# Side-chain changes in a minibinder against a DUF2294 family protein

The target, a DUF2294 family protein from Bacillaceae, presents a mostly helical site where aromatic and aliphatic side chains lie among polar groups. A binder has to cover that greasy surface while compensating any polar group that it takes away from water.

Target sequence: MNETSSEIEIRTLKRDIAQVYNRVNQEFYATGVRSQRVDVYDDRIIIFAKHKRVTAFKALSKNFWELTTYADAALIVEFKIKLKKIVEDVTGMKVISVLKDYDPESEDAVCVVIFDEKIL

Starting binder, 94 residues: NPGEDRKKILELAKEIVEKIRELLGEDGEEEVKEIIEVAKELAKNPTKEVIQLLKQLLEALRIWKEEGGDDKIIVKILLRLVIRELRRMRDAQQ

Computed backbone of the complex, before any changes:
């Protein structure tokens, strides 16, 4: 094995974050992610994922699409709160912010976890 | 057909209450009380729009259950948003 200590630490961090993200995604969207990529950049972790939308929200969309918009936003707020807490618990690092968005048409999600210090 | 629409609102509210209790148990009792309260008031002056929103809420709850949804947060979000909209409809009648 020719990895440096820093490379091992980053690989372990990516794996741990991927597991946490998938667990939280299953909780809030009733499905795990079907694909995922985790990148580390400076003071942040960037997570790309694909997963199915909560189809229950579609039942409201015909005449009450505003409610589905609010429901999607409220879900993201709760997801970010939960993810921040678990990431801090698992990593021991302070999280400054979690940014998240989801496109139901392409089923693509992006999430950025920003720490108070550089990861490397 | 106001008498029919009144009956439909109350029937939908009953079905929604049963689904809330199935999904949330005791954690859903506040939402149960709020649904019952607003549905009884809306039934006094029933509209097709209220019936349609109640139908769509019930369908959303059924789909969530069918897809194996386990998280009470989703159910509470749906309920709070629909209850808010029902209250707006009630208030608009005054």

Every effect on binding described here came from computed structures and a computed assessment of their interfaces, with nothing measured by experiment.

## Step 1: I77Y

I77, on binder helix 4, packed against target A71, A74 and L75. Changing it to tyrosine was expected to hurt. No reliable pose emerged, so the new contacts were unknown, but the ring may have been too bulky for this patch.

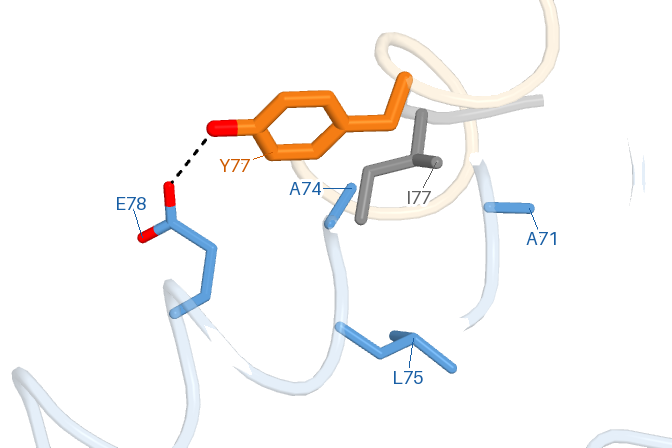
I77Y is shown with the old side chain in gray, the new one in orange, and target A71, A74, L75 and E78 in blue. Only one of the repeated predictions is pictured each time, with dashes for its possible hydrogen bonds; only those that persist from model to model count as bonds in the text.

## Step 2: E49L+L53Y

Binder E49 and L53, both on helix 3, lay against target F64. The predicted effect of replacing them with leucine and tyrosine was negative. The binder could not be placed with confidence, and neither mutation could be blamed individually.

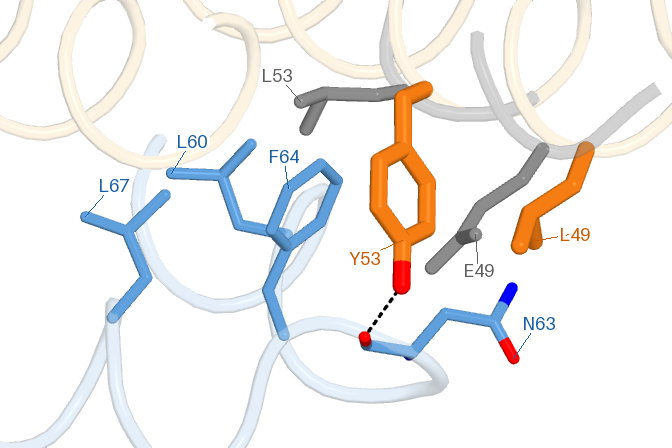
E49L+L53Y is shown with target L60, N63, F64 and L67.

## Step 3: E67N

On binder helix 3, E67 touched target T55 and hydrogen-bonded to it. The shorter, neutral asparagine was expected to hurt. It may have lacked the reach of glutamate, though the modelled complex was too uncertain to show this.

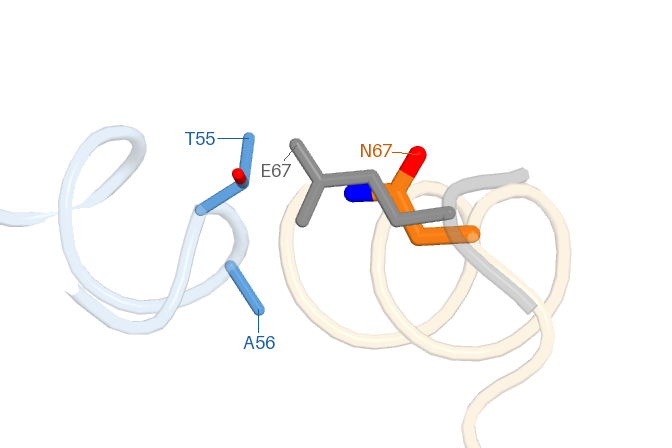
E67N appears beside target T55 and A56.

## Step 4: I77F

Phenylalanine replaced binder I77, the helix 4 contact for target A71, A74 and L75. The predicted effect was negative, again without a dependable pose. Since both aromatic replacements fared poorly, ring size or shape was a likelier cause than the tyrosine hydroxyl.

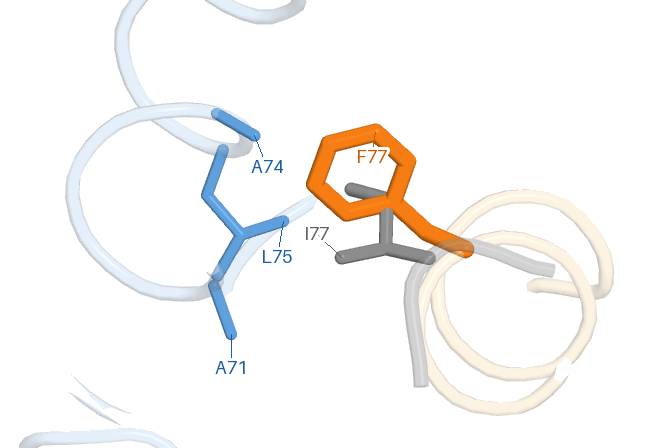
I77F is shown with target A71, A74 and L75.

## Step 5: I74Q

I74, on binder helix 4, sat among the hydrophobic target residues F28, F57 and L75. Glutamine here was expected to help, and this variant became the best design so far.

Q74 hydrogen-bonded to the backbone of target F28 and rested against target V54, suggesting that its amide satisfied a polar group that isoleucine could not. Among other shifts, binder W64 left target A30 and gained A56 and F57, while binder Q56 lost its hydrogen bond to the target A59 backbone.

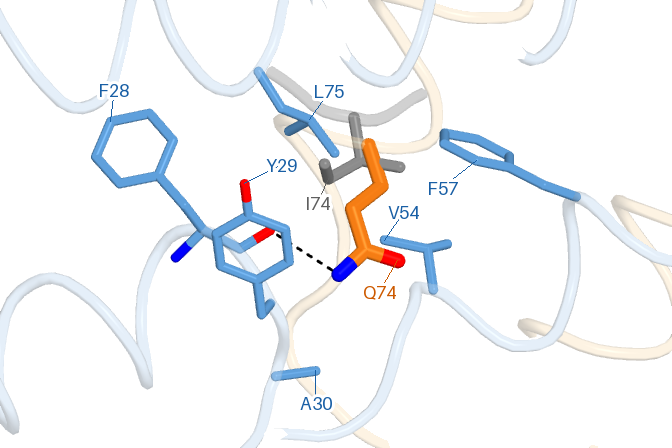
I74Q is shown among target F28, Y29, A30, V54, F57 and L75.

## Step 6: Q52L+Q56V

With I74Q in place, binder Q52 hydrogen-bonded to target S61 and N63, and binder Q56 bonded to S61 and touched target L60. Both helix 3 glutamines also met target F64. Making them leucine and valine had a negative predicted effect.

L52 packed against target N63 and F64, and V56 against target A59 and L60, while binder E49, E59 and M89 lost contacts. The new packing probably did not repay the missing hydrogen bonds.

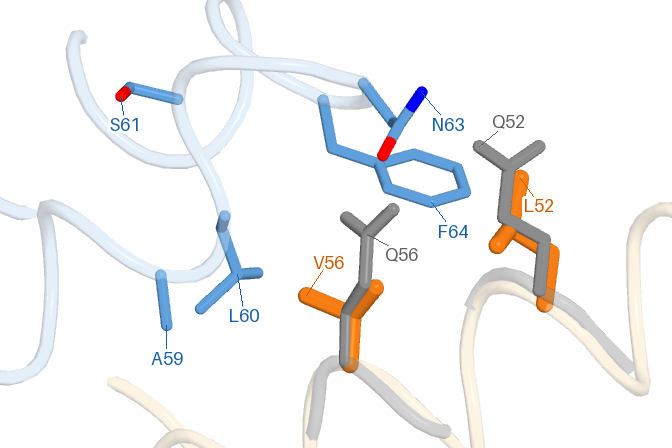
Q52L+Q56V appears with target A59, L60, S61, N63 and F64.

## Step 7: E59Y

Binder E59, on helix 3, rested on target A59. Tyrosine in its place was expected to hurt considerably. Y59 kept that contact, but binder W64 parted from target V54 and binder E67 lost its hydrogen bond to target T55. The large ring may have disturbed how the helix sat.

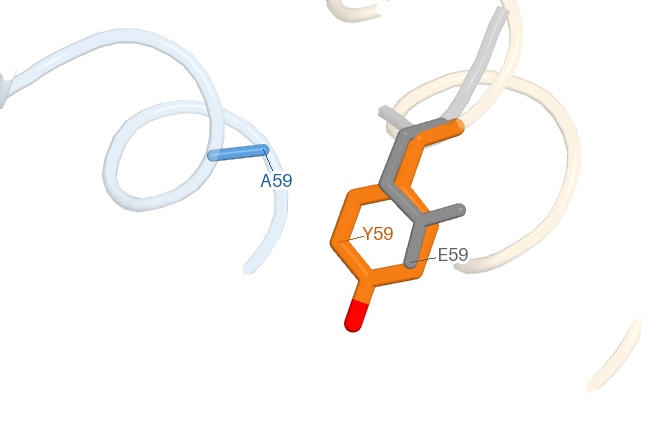
E59Y is shown beside target A59.

## Step 8: Q56D

Aspartate replaced binder Q56, which had touched target L60, S61 and F64 and hydrogen-bonded to the side chain and backbone of S61. The predicted effect was strongly positive, and Q56D was carried forward with I74Q.

D56 still met target L60 and F64 but now hydrogen-bonded to target N63. A short carboxylate may have suited that amide especially well. The contacts did not explain the size of the gain, however: binder Q52 and E67 lost their bonds to target N63 and T55, and binder M89 left target F64.

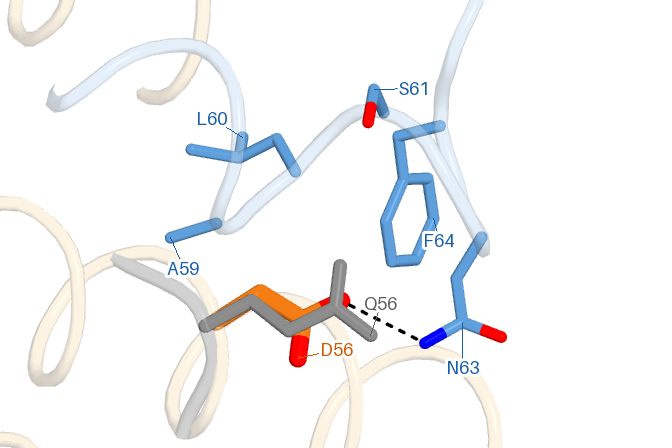
Q56D is shown with target A59, L60, S61, N63 and F64.

## Step 9: E49D+L81M

Binder E49 touched target F64 from helix 3, while binder L81 met target Y70 and A71 from helix 4. Together, aspartate and methionine were expected to hurt a great deal.

D49 scarcely reached F64, M81 kept only Y70, and binder Q74 lost a backbone hydrogen bond at target Y29. Binder I63 and E67 gained contact with target T55. Thinner packing at either mutated position could have contributed to the decline.

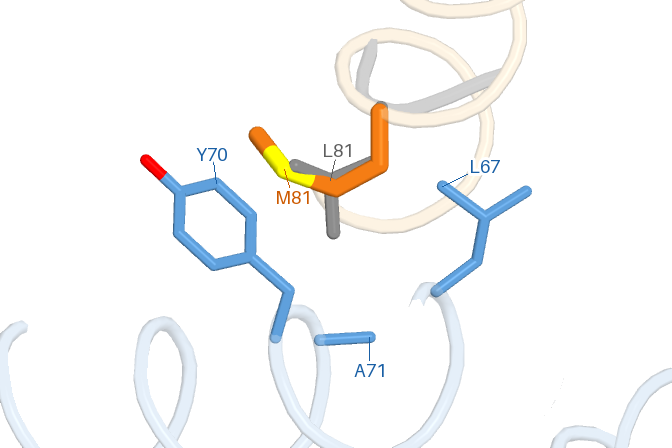
L81M appears with target L67, Y70 and A71.

## Step 10: E85Y

E85, on binder helix 4, lay against target L67. The predicted effect of tyrosine was about neutral, and it was not kept. Y85 touched target F64 as well as L67, but the extra contact apparently brought no net benefit.

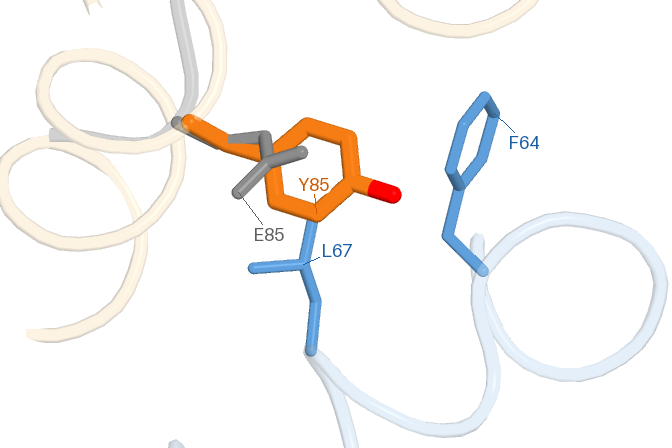
E85Y is shown with target F64 and L67.

## Step 11: E59L

Leucine replaced binder E59, the helix 3 neighbor of target A59. It was expected neither to help nor to hurt, so glutamate stayed. L59 preserved the contact, suggesting that the charge was dispensable and that bulk or shape had counted against tyrosine.

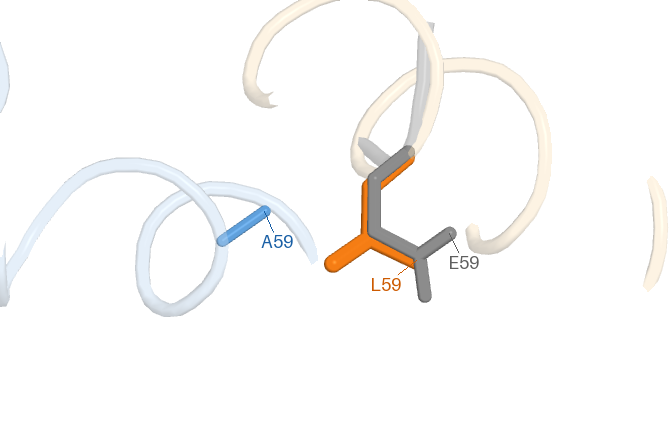
E59L appears beside target A59.

## Step 12: E67H+I73N

In the best design so far, binder E67 only grazed target T55, while I73 on binder helix 4 packed against target E27 and F28. Histidine and asparagine together had a negative predicted effect.

H67 remained marginal, and N73 retained only F28. Reduced nonpolar packing at position 73 was a plausible cause, although the histidine could also have mattered.

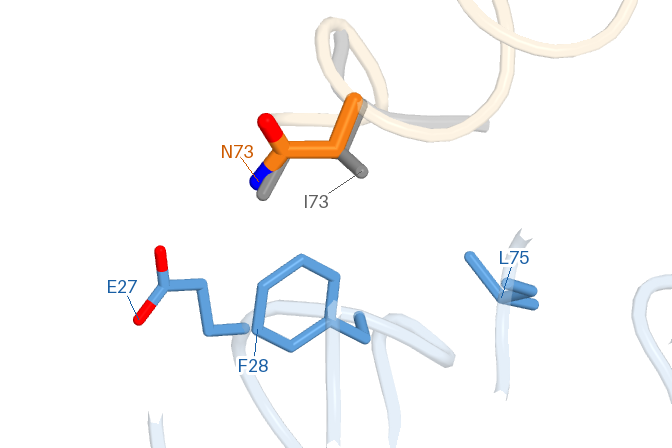
I73N is shown with target E27, F28 and L75.

## Step 13: E49R+D71H

Binder E49 leaned on target F64, and D71, in the loop between binder helices 3 and 4, just brushed target A30. Arginine and histidine at these positions were expected to help, and both joined the best design so far.

R49 kept the F64 contact and added a hydrogen bond to the target N63 backbone, while H71 hardly met A30. The reach of arginine may have been useful, as may the removal of an acid that had started near target E27. Neither mutation was tried alone.

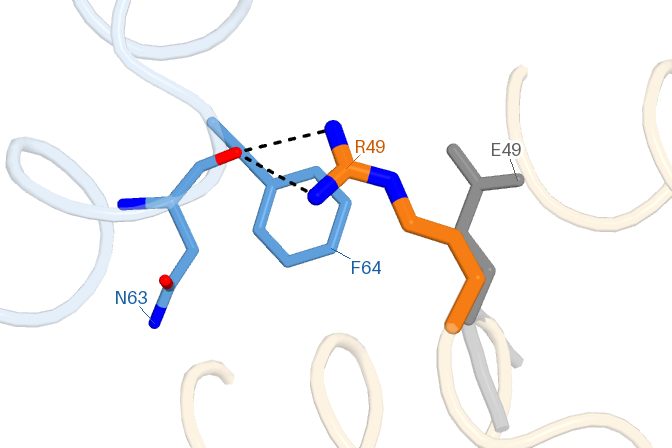
E49R appears with target N63 and F64.

## Step 14: Q52F+Q74L

Binder Q52 lay against target N63 and F64, and binder Q74 touched target V54 while bonding to the target F28 backbone. With phenylalanine and leucine in their places, the predicted effect was strongly negative.

F52 kept only F64. L74 contacted target F28, V54 and L75 without the hydrogen bond, and binder L78 lost target F57. This fitted the preference for an amide at position 74 in step 5, though Q52F may have shared responsibility.

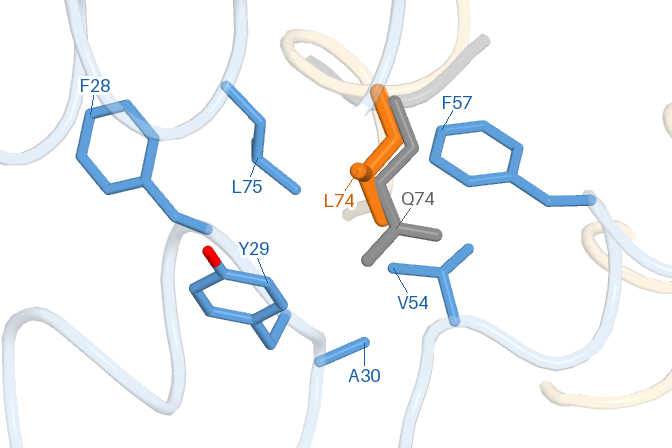
Q74L is shown among target F28, Y29, A30, V54, F57 and L75.

## Step 15: L57M

L57, on binder helix 3, had no consistent contact with the target. Methionine was expected to make little difference and was not retained. M57 only skimmed target L60, probably too lightly to matter.

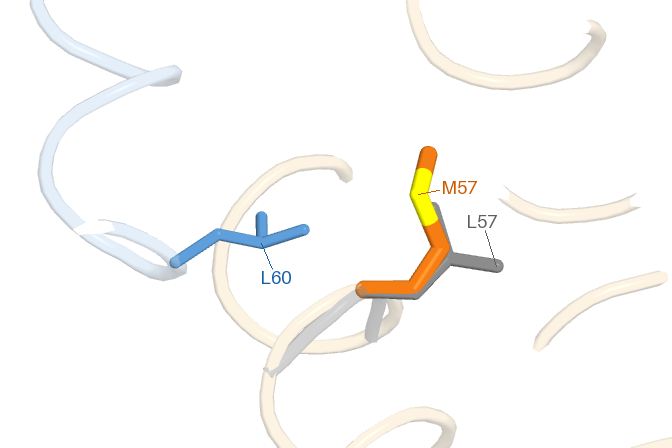
L57M appears beside target L60.

## Step 16: E15K

Lysine reversed the charge of E15, a binder helix 1 residue with no lasting target contact. The predicted effect was essentially neutral, and glutamate stayed. K15 also lay clear of the interface, which likely explained the result.

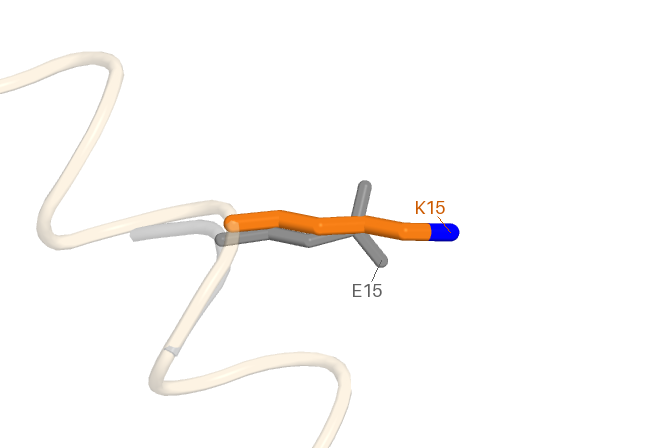
E15K is shown with no target residue near enough to draw.

## The resulting design

The best design overall came from step 13 and carried E49R+Q56D+D71H+I74Q. Its interface was modelled with confidence, and its predicted binding was far better than that of the start.

Final sequence: NPGEDRKKILELAKEIVEKIRELLGEDGEEEVKEIIEVAKELAKNPTKRVIQLLKDLLEALRIWKEEGGDHKIQVKILLRLVIRELRRMRDAQQ

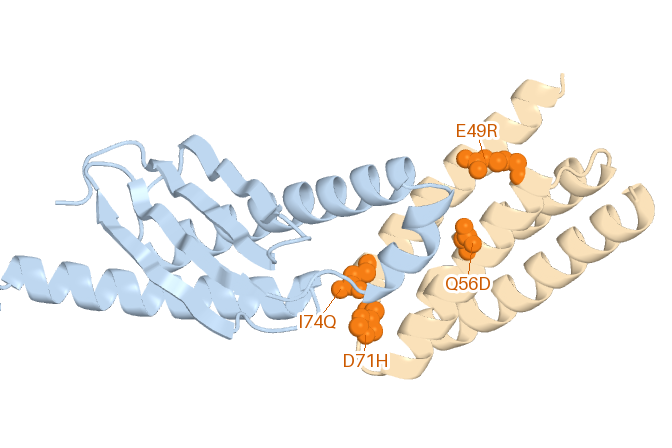
The whole final complex is shown with the target in pale blue, the binder in pale orange, and side chains that differ from the start as orange spheres.

## What this target wants from a binder

The predictions favored a hydrophobic face on binder helices 3 and 4. Binder L53 covered target F64, binder A60, I63 and W64 gathered around target A56, and binder L78 met target F57 and L60. Binder I73 lay on target F28, with binder I77 and L81 flanking target A71.

They also favored well-placed polar side chains: glutamine at binder position 74 for the target F28 backbone, and aspartate at 56 for target N63. Arginine at 49, reaching the target N63 backbone, was favored as part of a pair with histidine at 71.

The binder changes to avoid were aromatic rings at 77, tyrosine at 59 and asparagine at 67. Paired mutations also argued, less specifically, against nonpolar residues at 52, 56 and 74, and against thinning the packing at 49, 73 and 81.